The target is a ribosome-associated protein from Desulfobacterales: MNEPIEGLDESAERPSRTQKKKAAIALQKVGEQLVTLKPAQLDELALPPELHEAVVETRAMKSHGARRRQLQYIGSLMRHVDTVQLQQGLELIASQAHQDVRQFKQVEQWRDELAAGKQDRFDWLVRQFPAIDRNELLRLVGAAQENASAAEQRKASRALFRYLRRFLEQNLT

The starting design was a 74-residue minibinder: SDIERLNALERRARRLRRQIDAAEDLLDEIDESEDGEGSSDEREFLLDYLEDLEIDLYEVKVAIREIRRRRAAQ

The site on the target was mostly helical. Val101, Phe104 and Phe161 formed a hydrophobic patch beside a run of positive charge from Arg154, Arg158, Arg162, Arg165 and Arg166. Acidic Asp100, Glu108 and Glu169 lay around them, and Lys38 sat in a loop. The binder's first helix reached Lys38, Asp100 and Glu169, while its second covered the phenylalanines and faced the arginines.

All structures and outcomes here are model predictions, untested by experiment. Each candidate was compared with the parent sequence, the best design up to that point. Swapped residues always belong to the binder, and their contact partners to the target.

The first candidate carried Tyr49→Arg and Leu53→Phe in the second helix, and was far less likely to bind, by the model. Tyr49 had rested against Phe104, Phe161 and Arg162, while Leu53 only grazed Arg162. No reliable pose emerged, but trading an aromatic ring for a positive charge beside the target's arginines was a plausible cause.

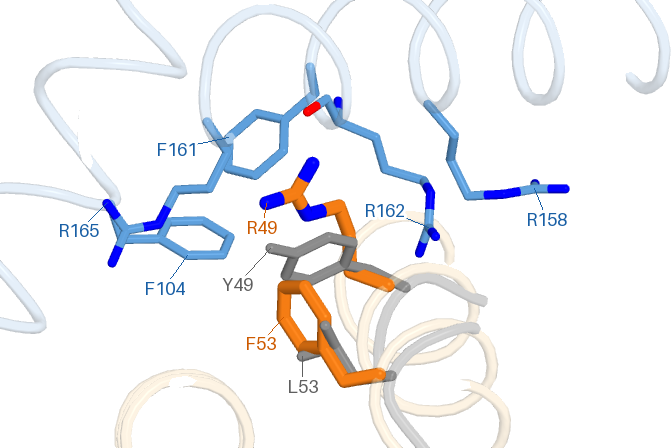
Tyr49→Arg and Leu53→Phe overlaid on the parent's pose near the target's Phe104, Phe161 and Arg162, with old side chains gray, new ones orange and target residues blue. In every panel, a dashed line is a polar contact in that particular model; some don't hold up in repeat predictions, and the text doesn't count them.

Glu10→Arg, Arg15→Gln, Asp25→Ser and Phe45→Tyr together gave a large predicted loss. Glu10 and Arg15 had made little or no contact, but Asp25 had formed a salt bridge with Lys38, and Phe45 had lain against Phe104, Arg158 and Phe161. The model could not place this candidate with confidence, and no single swap could be blamed.

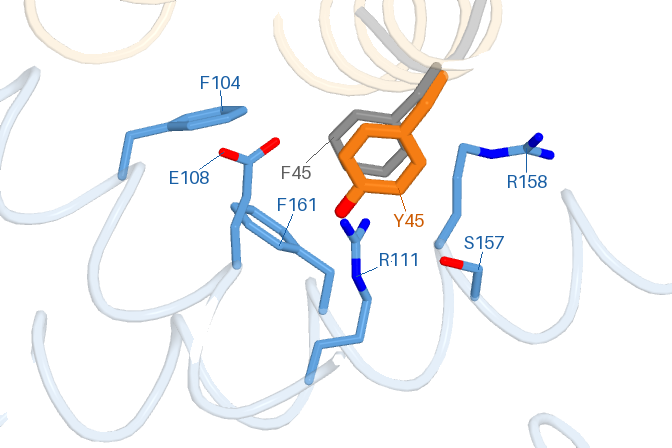
Phe45→Tyr superimposed on the parent's pose, with the target's Phe104, Glu108, Arg158 and Phe161.

With Leu27→Ile and Phe45→Arg, the binder came out ahead in the prediction. Position 27 had no steady partner before or after. Arg45 gave up the aromatic packing for a salt bridge with Glu108, despite the like charge of nearby Arg111. The pose shifted: the binder's Glu51 paired with Arg158 and its Asp56 with Arg165, while the first helix lost some contact with Asp100 and Glu169. Better charge matching may have explained the gain, though neither swap was tried alone. This became the parent sequence.

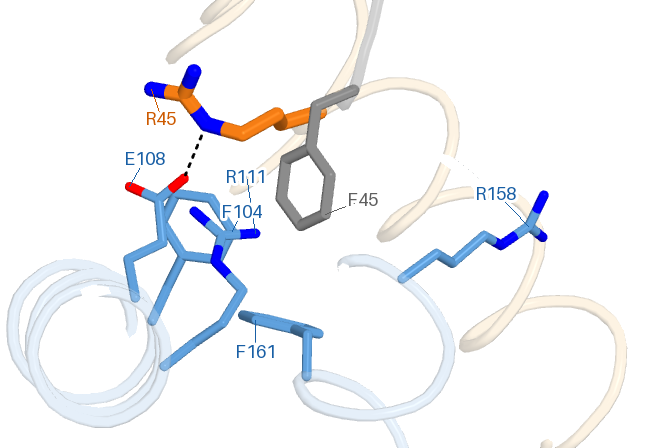
Phe45→Arg among the target's Phe104, Glu108, Arg111 and Phe161.

The next candidate combined Arg11→Ser, Asp21→Thr, Asp48→Asn and Tyr49→Phe, and was strongly disfavored by the calculation. Its pose was uncertain. Arg11 had been free of the target and Asp21 had touched Lys38. Asn48 lacked the charge with which Asp48 had bridged Arg154 and Arg158, and Phe49 lacked the hydroxyl of a tyrosine that now lay against Phe104, Phe161 and Arg165.

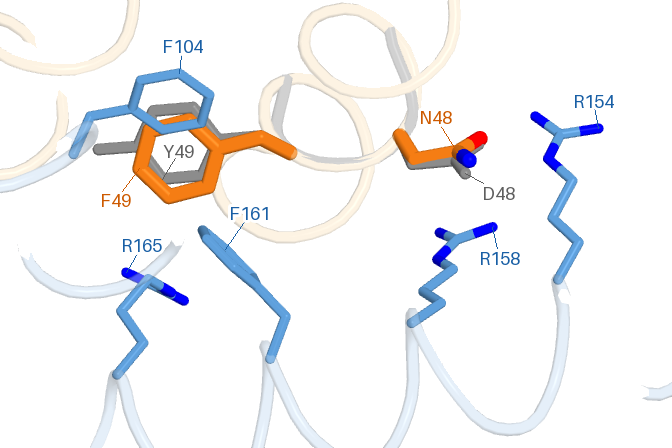
Tyr49→Phe and Asp48→Asn on the parent's pose, beside the target's Phe104, Arg154, Arg158 and Phe161.

A candidate with Arg18→Tyr and Asp56→Asn was predicted to bind much more weakly. Arg18 had paired with Asp100, and Asp56 with Arg165. Neutral replacements could keep neither salt bridge, which may be why no dependable complex appeared.

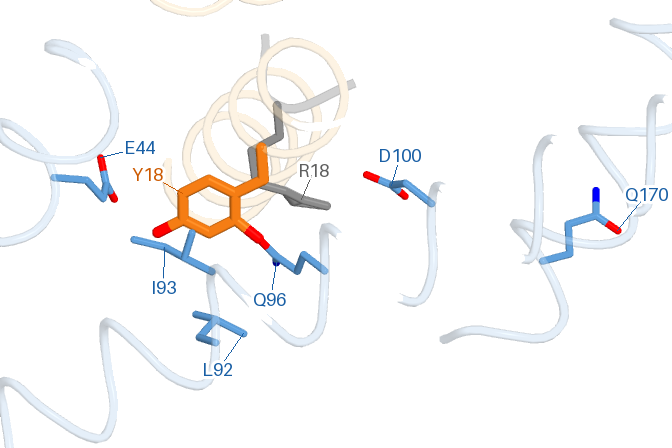
Arg18→Tyr near the target's Gln96 and Asp100.

Arg15→Glu with Asp48→Ala came out far behind in the prediction, with no settled pose. Arg15 had only brushed the target's C-terminal Leu172 and Thr173. Removing the acid between Arg154 and Arg158 seemed the likelier cause, although Glu15 may also have been repelled by Glu169.

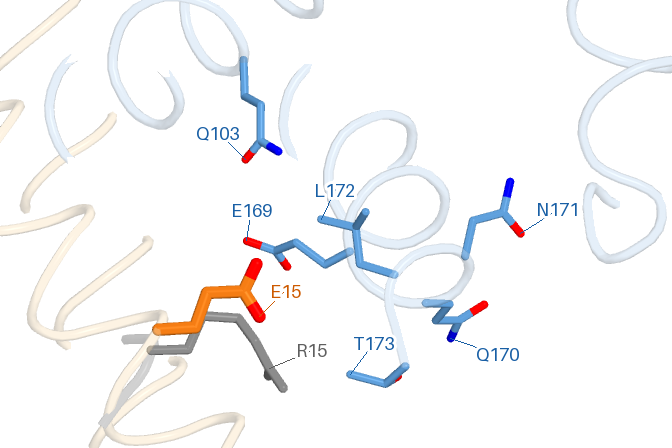
Arg15→Glu beside the target's Glu169, Leu172 and Thr173.

Arg15→Lys, Glu42→Phe, Leu46→Gln and Asp48→Val made the binder much less likely to bind, by the model. Its placement was unresolved. Lys15 preserved a peripheral charge, but the other swaps removed the acid paired with Lys105, put a polar group where leucine had covered Phe104, and again took away the charge facing Arg154 and Arg158.

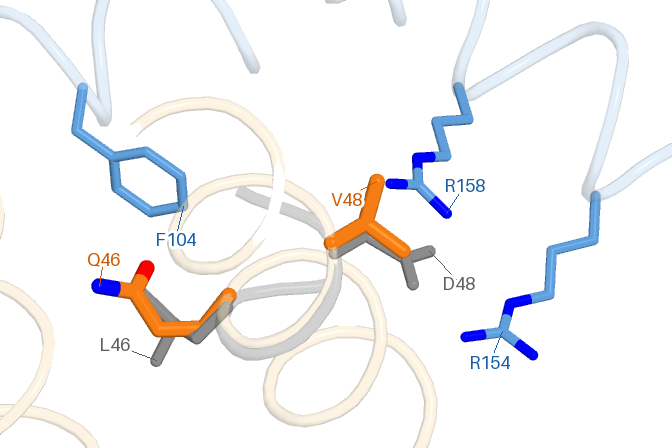
Asp48→Val and Leu46→Gln laid over the parent's pose, with the target's Phe104, Arg154 and Arg158.

For Asp21→Glu and Asp52→Asn, the result was a large predicted loss. The first swap merely lengthened an acid beside Lys38. The second neutralized one that had bridged Arg158 and Arg162, making it the stronger suspect, though there was no trustworthy pose to inspect. An amide can mimic a carboxylate's shape, but not its charge.

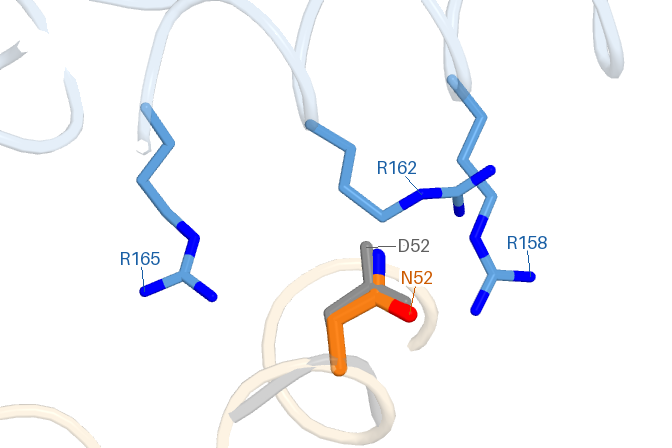
Asp52→Asn on the parent's pose, facing the target's Arg158, Arg162 and Arg165.

The calculation heavily disfavored Gln19→Asn, Glu42→Ala, Glu44→Ile and Leu53→Val, and found no convincing arrangement. Gln19 had touched Asp100 and Leu53 had skimmed Arg165, and both were shortened. The binder's Glu42 and Glu44 had paired with Lys105 and Arg154, partners that nonpolar side chains could not satisfy.

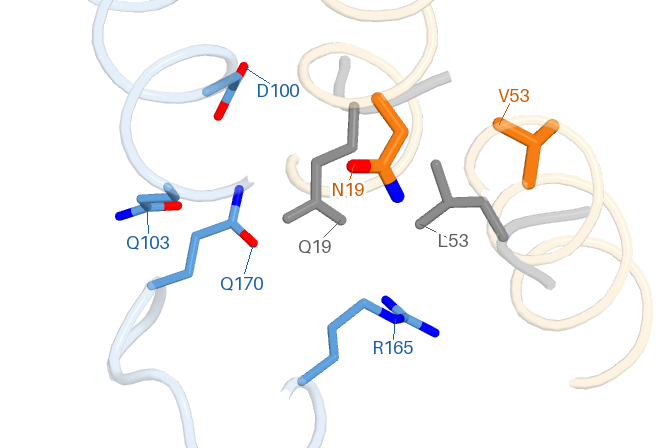
Gln19→Asn and Leu53→Val overlaid on the parent's pose, near the target's Asp100, Gln103 and Arg165.

Arg11→Gln, Leu46→Arg, Tyr49→Pro and Asp52→Glu left the binder far behind in the prediction. Position 11 stayed out of contact, and Glu52 kept the bridges to Arg158 and Arg162. Arg46 left Phe104 to pair with Glu108, which the binder's Arg45 lost. Pro49 still touched both phenylalanines but no longer Arg165. Poorer cover of Phe104 and proline's tendency to disrupt helices may both have mattered.

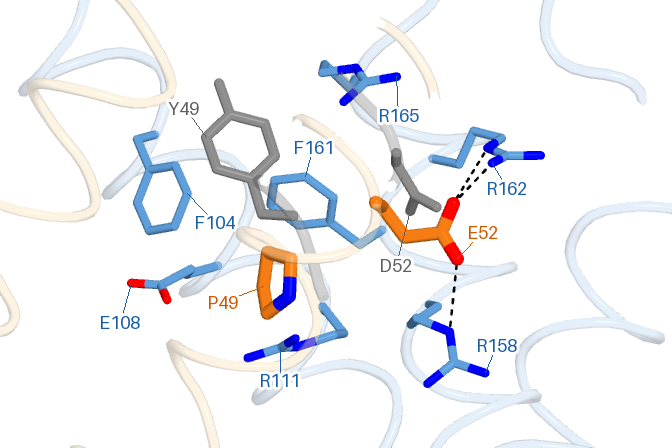
Tyr49→Pro and Asp52→Glu with the target's Phe104, Arg158, Phe161 and Arg162.

With Arg15→Gln, Gln19→Tyr, Glu44→Gln and Asp52→Lys, binding was predicted to be far weaker, and the pose was undetermined. Position 15 had been marginal, while Tyr19 added bulk beside Asp100. Gln44 removed the charge facing Arg154, and Lys52 reversed the one facing Arg158 and Arg162, probably turning attraction into repulsion.

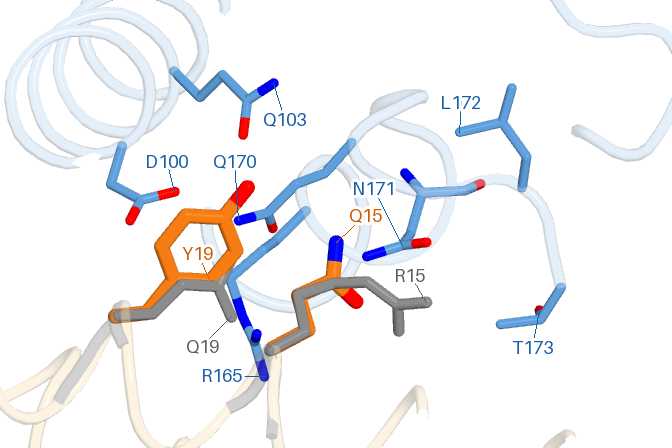
Gln19→Tyr and Arg15→Gln superimposed on the parent's pose, near the target's Asp100, Gln103 and Thr173.

Glu59→Gln, a lone swap in the second helix, gave a predicted gain. Neither side chain held a steady contact with the target. Elsewhere, the binder's Leu53 settled against Arg165 and its Asp56 added a bridge to Arg166. The effect seemed indirect, and the contacts did not reveal how it arose. The swap joined the parent sequence.

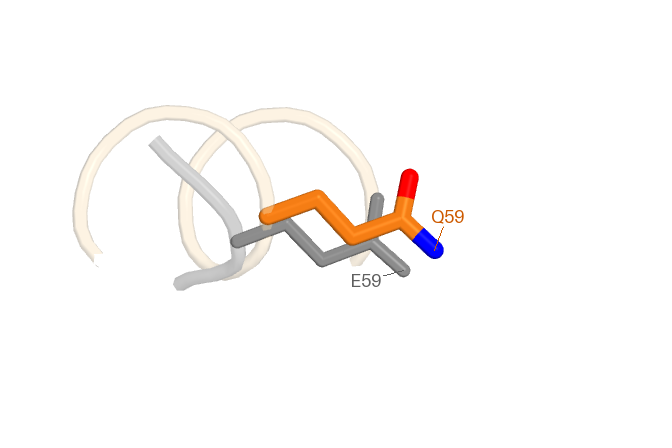
Glu59→Gln, with no target residue near enough to be drawn.

Arg12→Thr and Tyr49→Gln were sharply disfavored by the calculation, which could not position the binder reliably. Arg12, in the first helix, had paired with Glu169, and Tyr49 had covered Phe104, Phe161 and Arg165. Threonine offered no charge, and glutamine no ring to pack with.

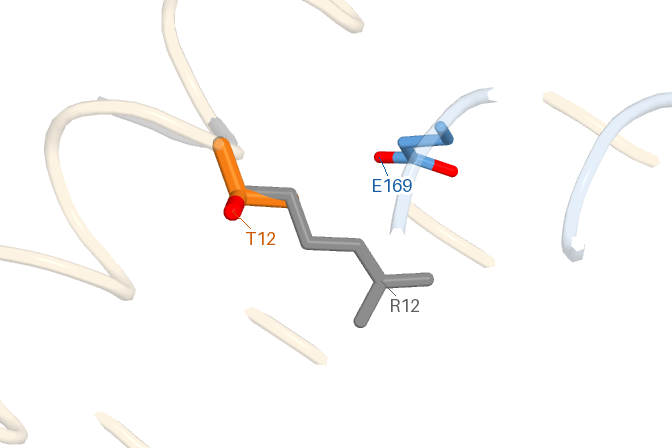
Arg12→Thr on the parent's pose, beside the target's Glu169.

A candidate bearing Asp21→Arg, Leu26→Asn, Tyr49→Phe and Glu51→Asn was far less likely to bind, by the model, and had no clear pose. The swaps put a positive charge beside Lys38, a polar group against Val101 and Phe104, and a neutral one opposite Arg158. With so many possible causes, the cost of losing the tyrosine hydroxyl remained unknown.

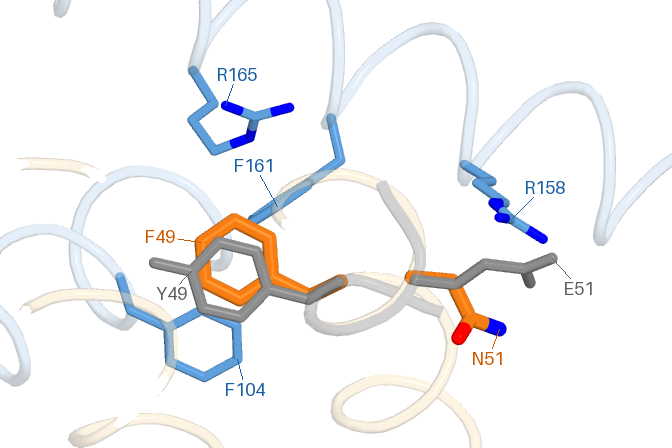
Glu51→Asn and Tyr49→Phe laid over the parent's pose, with the target's Phe104, Arg158, Phe161 and Arg165.

Gln19→Lys, Asp21→Val, Leu26→Met and Glu42→Leu produced a binder predicted to bind more tightly. Gln19 had simply touched Asp100, whereas Lys19 formed a salt bridge with it, hydrogen-bonded to Gln103 and reached Glu169. Val21 kept the contact with Lys38, and Met26 those with Val101 and Phe104. Glu42 had by then no steady partner, but Leu42 packed against Phe104. Added charge pairing and hydrophobic cover may have shared the credit. All four swaps entered the parent sequence.

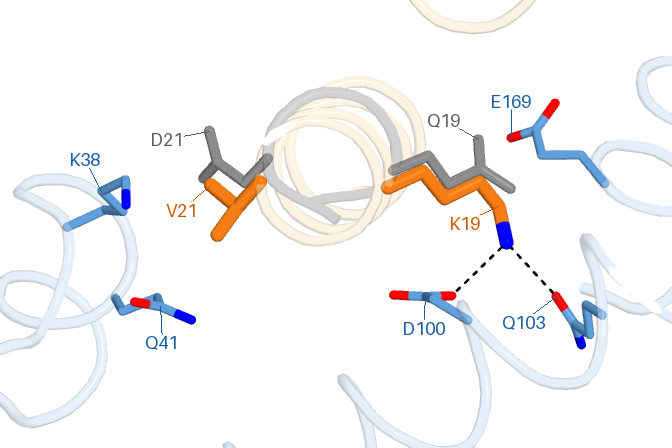
Gln19→Lys and Asp21→Val with the target's Lys38, Asp100, Gln103 and Glu169.

Lys19→Arg, Asp25→Tyr, Glu44→Ser and Asp56→Tyr brought a large predicted loss. Arg19 left Asp100 and Gln103 to bridge Glu169, close to the like-charged Arg165, while the binder's Arg12 lost packing on Glu169 and Gln170. The other swaps removed bridges to Lys38, Arg154, Arg165 and Arg166. Tyr25 only grazed Leu37 and Gln41, Ser44 found no partner, and Tyr56 leaned on Arg162, apparently poor compensation.

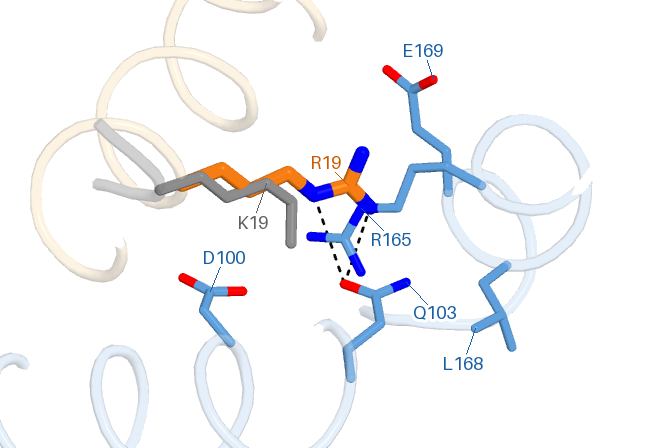
Lys19→Arg among the target's Asp100, Gln103, Arg165 and Glu169.

The best design therefore carried Gln19→Lys, Asp21→Val, Leu26→Met, Leu27→Ile, Glu42→Leu, Phe45→Arg and Glu59→Gln. It came out far ahead of the start in the prediction, with a confidently modelled interface.

Its sequence was: SDIERLNALERRARRLRRKIVAAEDMIDEIDESEDGEGSSDLRERLLDYLEDLEIDLYQVKVAIREIRRRRAAQ

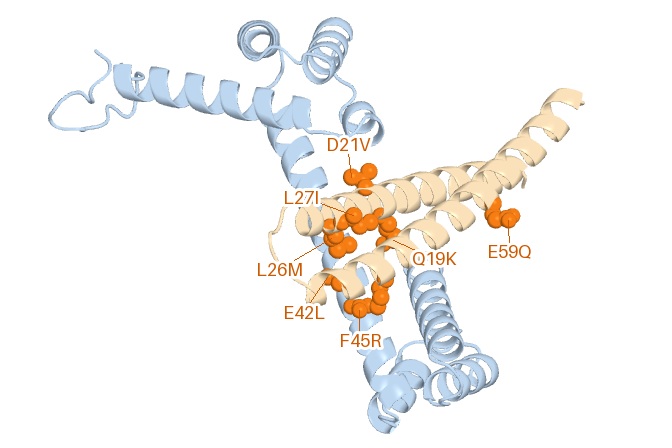
The whole final complex, with the target pale blue, the binder pale orange and side chains differing from the start as orange spheres.

For this target, the predictions favored a hydrophobic center surrounded by matched charges. The binder's Met26, Leu42, Leu46 and Tyr49 covered the target's Phe104, with Met26 extending to Val101 and Tyr49 to Phe161. Acids at binder positions 44, 48, 51, 52 and 56 followed the target's arginines from Arg154 to Arg166, and Asp25 met Lys38. The binder's positive side chains faced target acids: Lys19 at Asp100, Arg45 at Glu108, and Arg12 and Arg15 at Glu169.

The predictions argued against neutralizing or reversing the acids along the arginine run, putting polar residues at 26 or 46, or replacing Tyr49. Because those swaps always came with others, the overall pattern was better supported than any rule for a single position.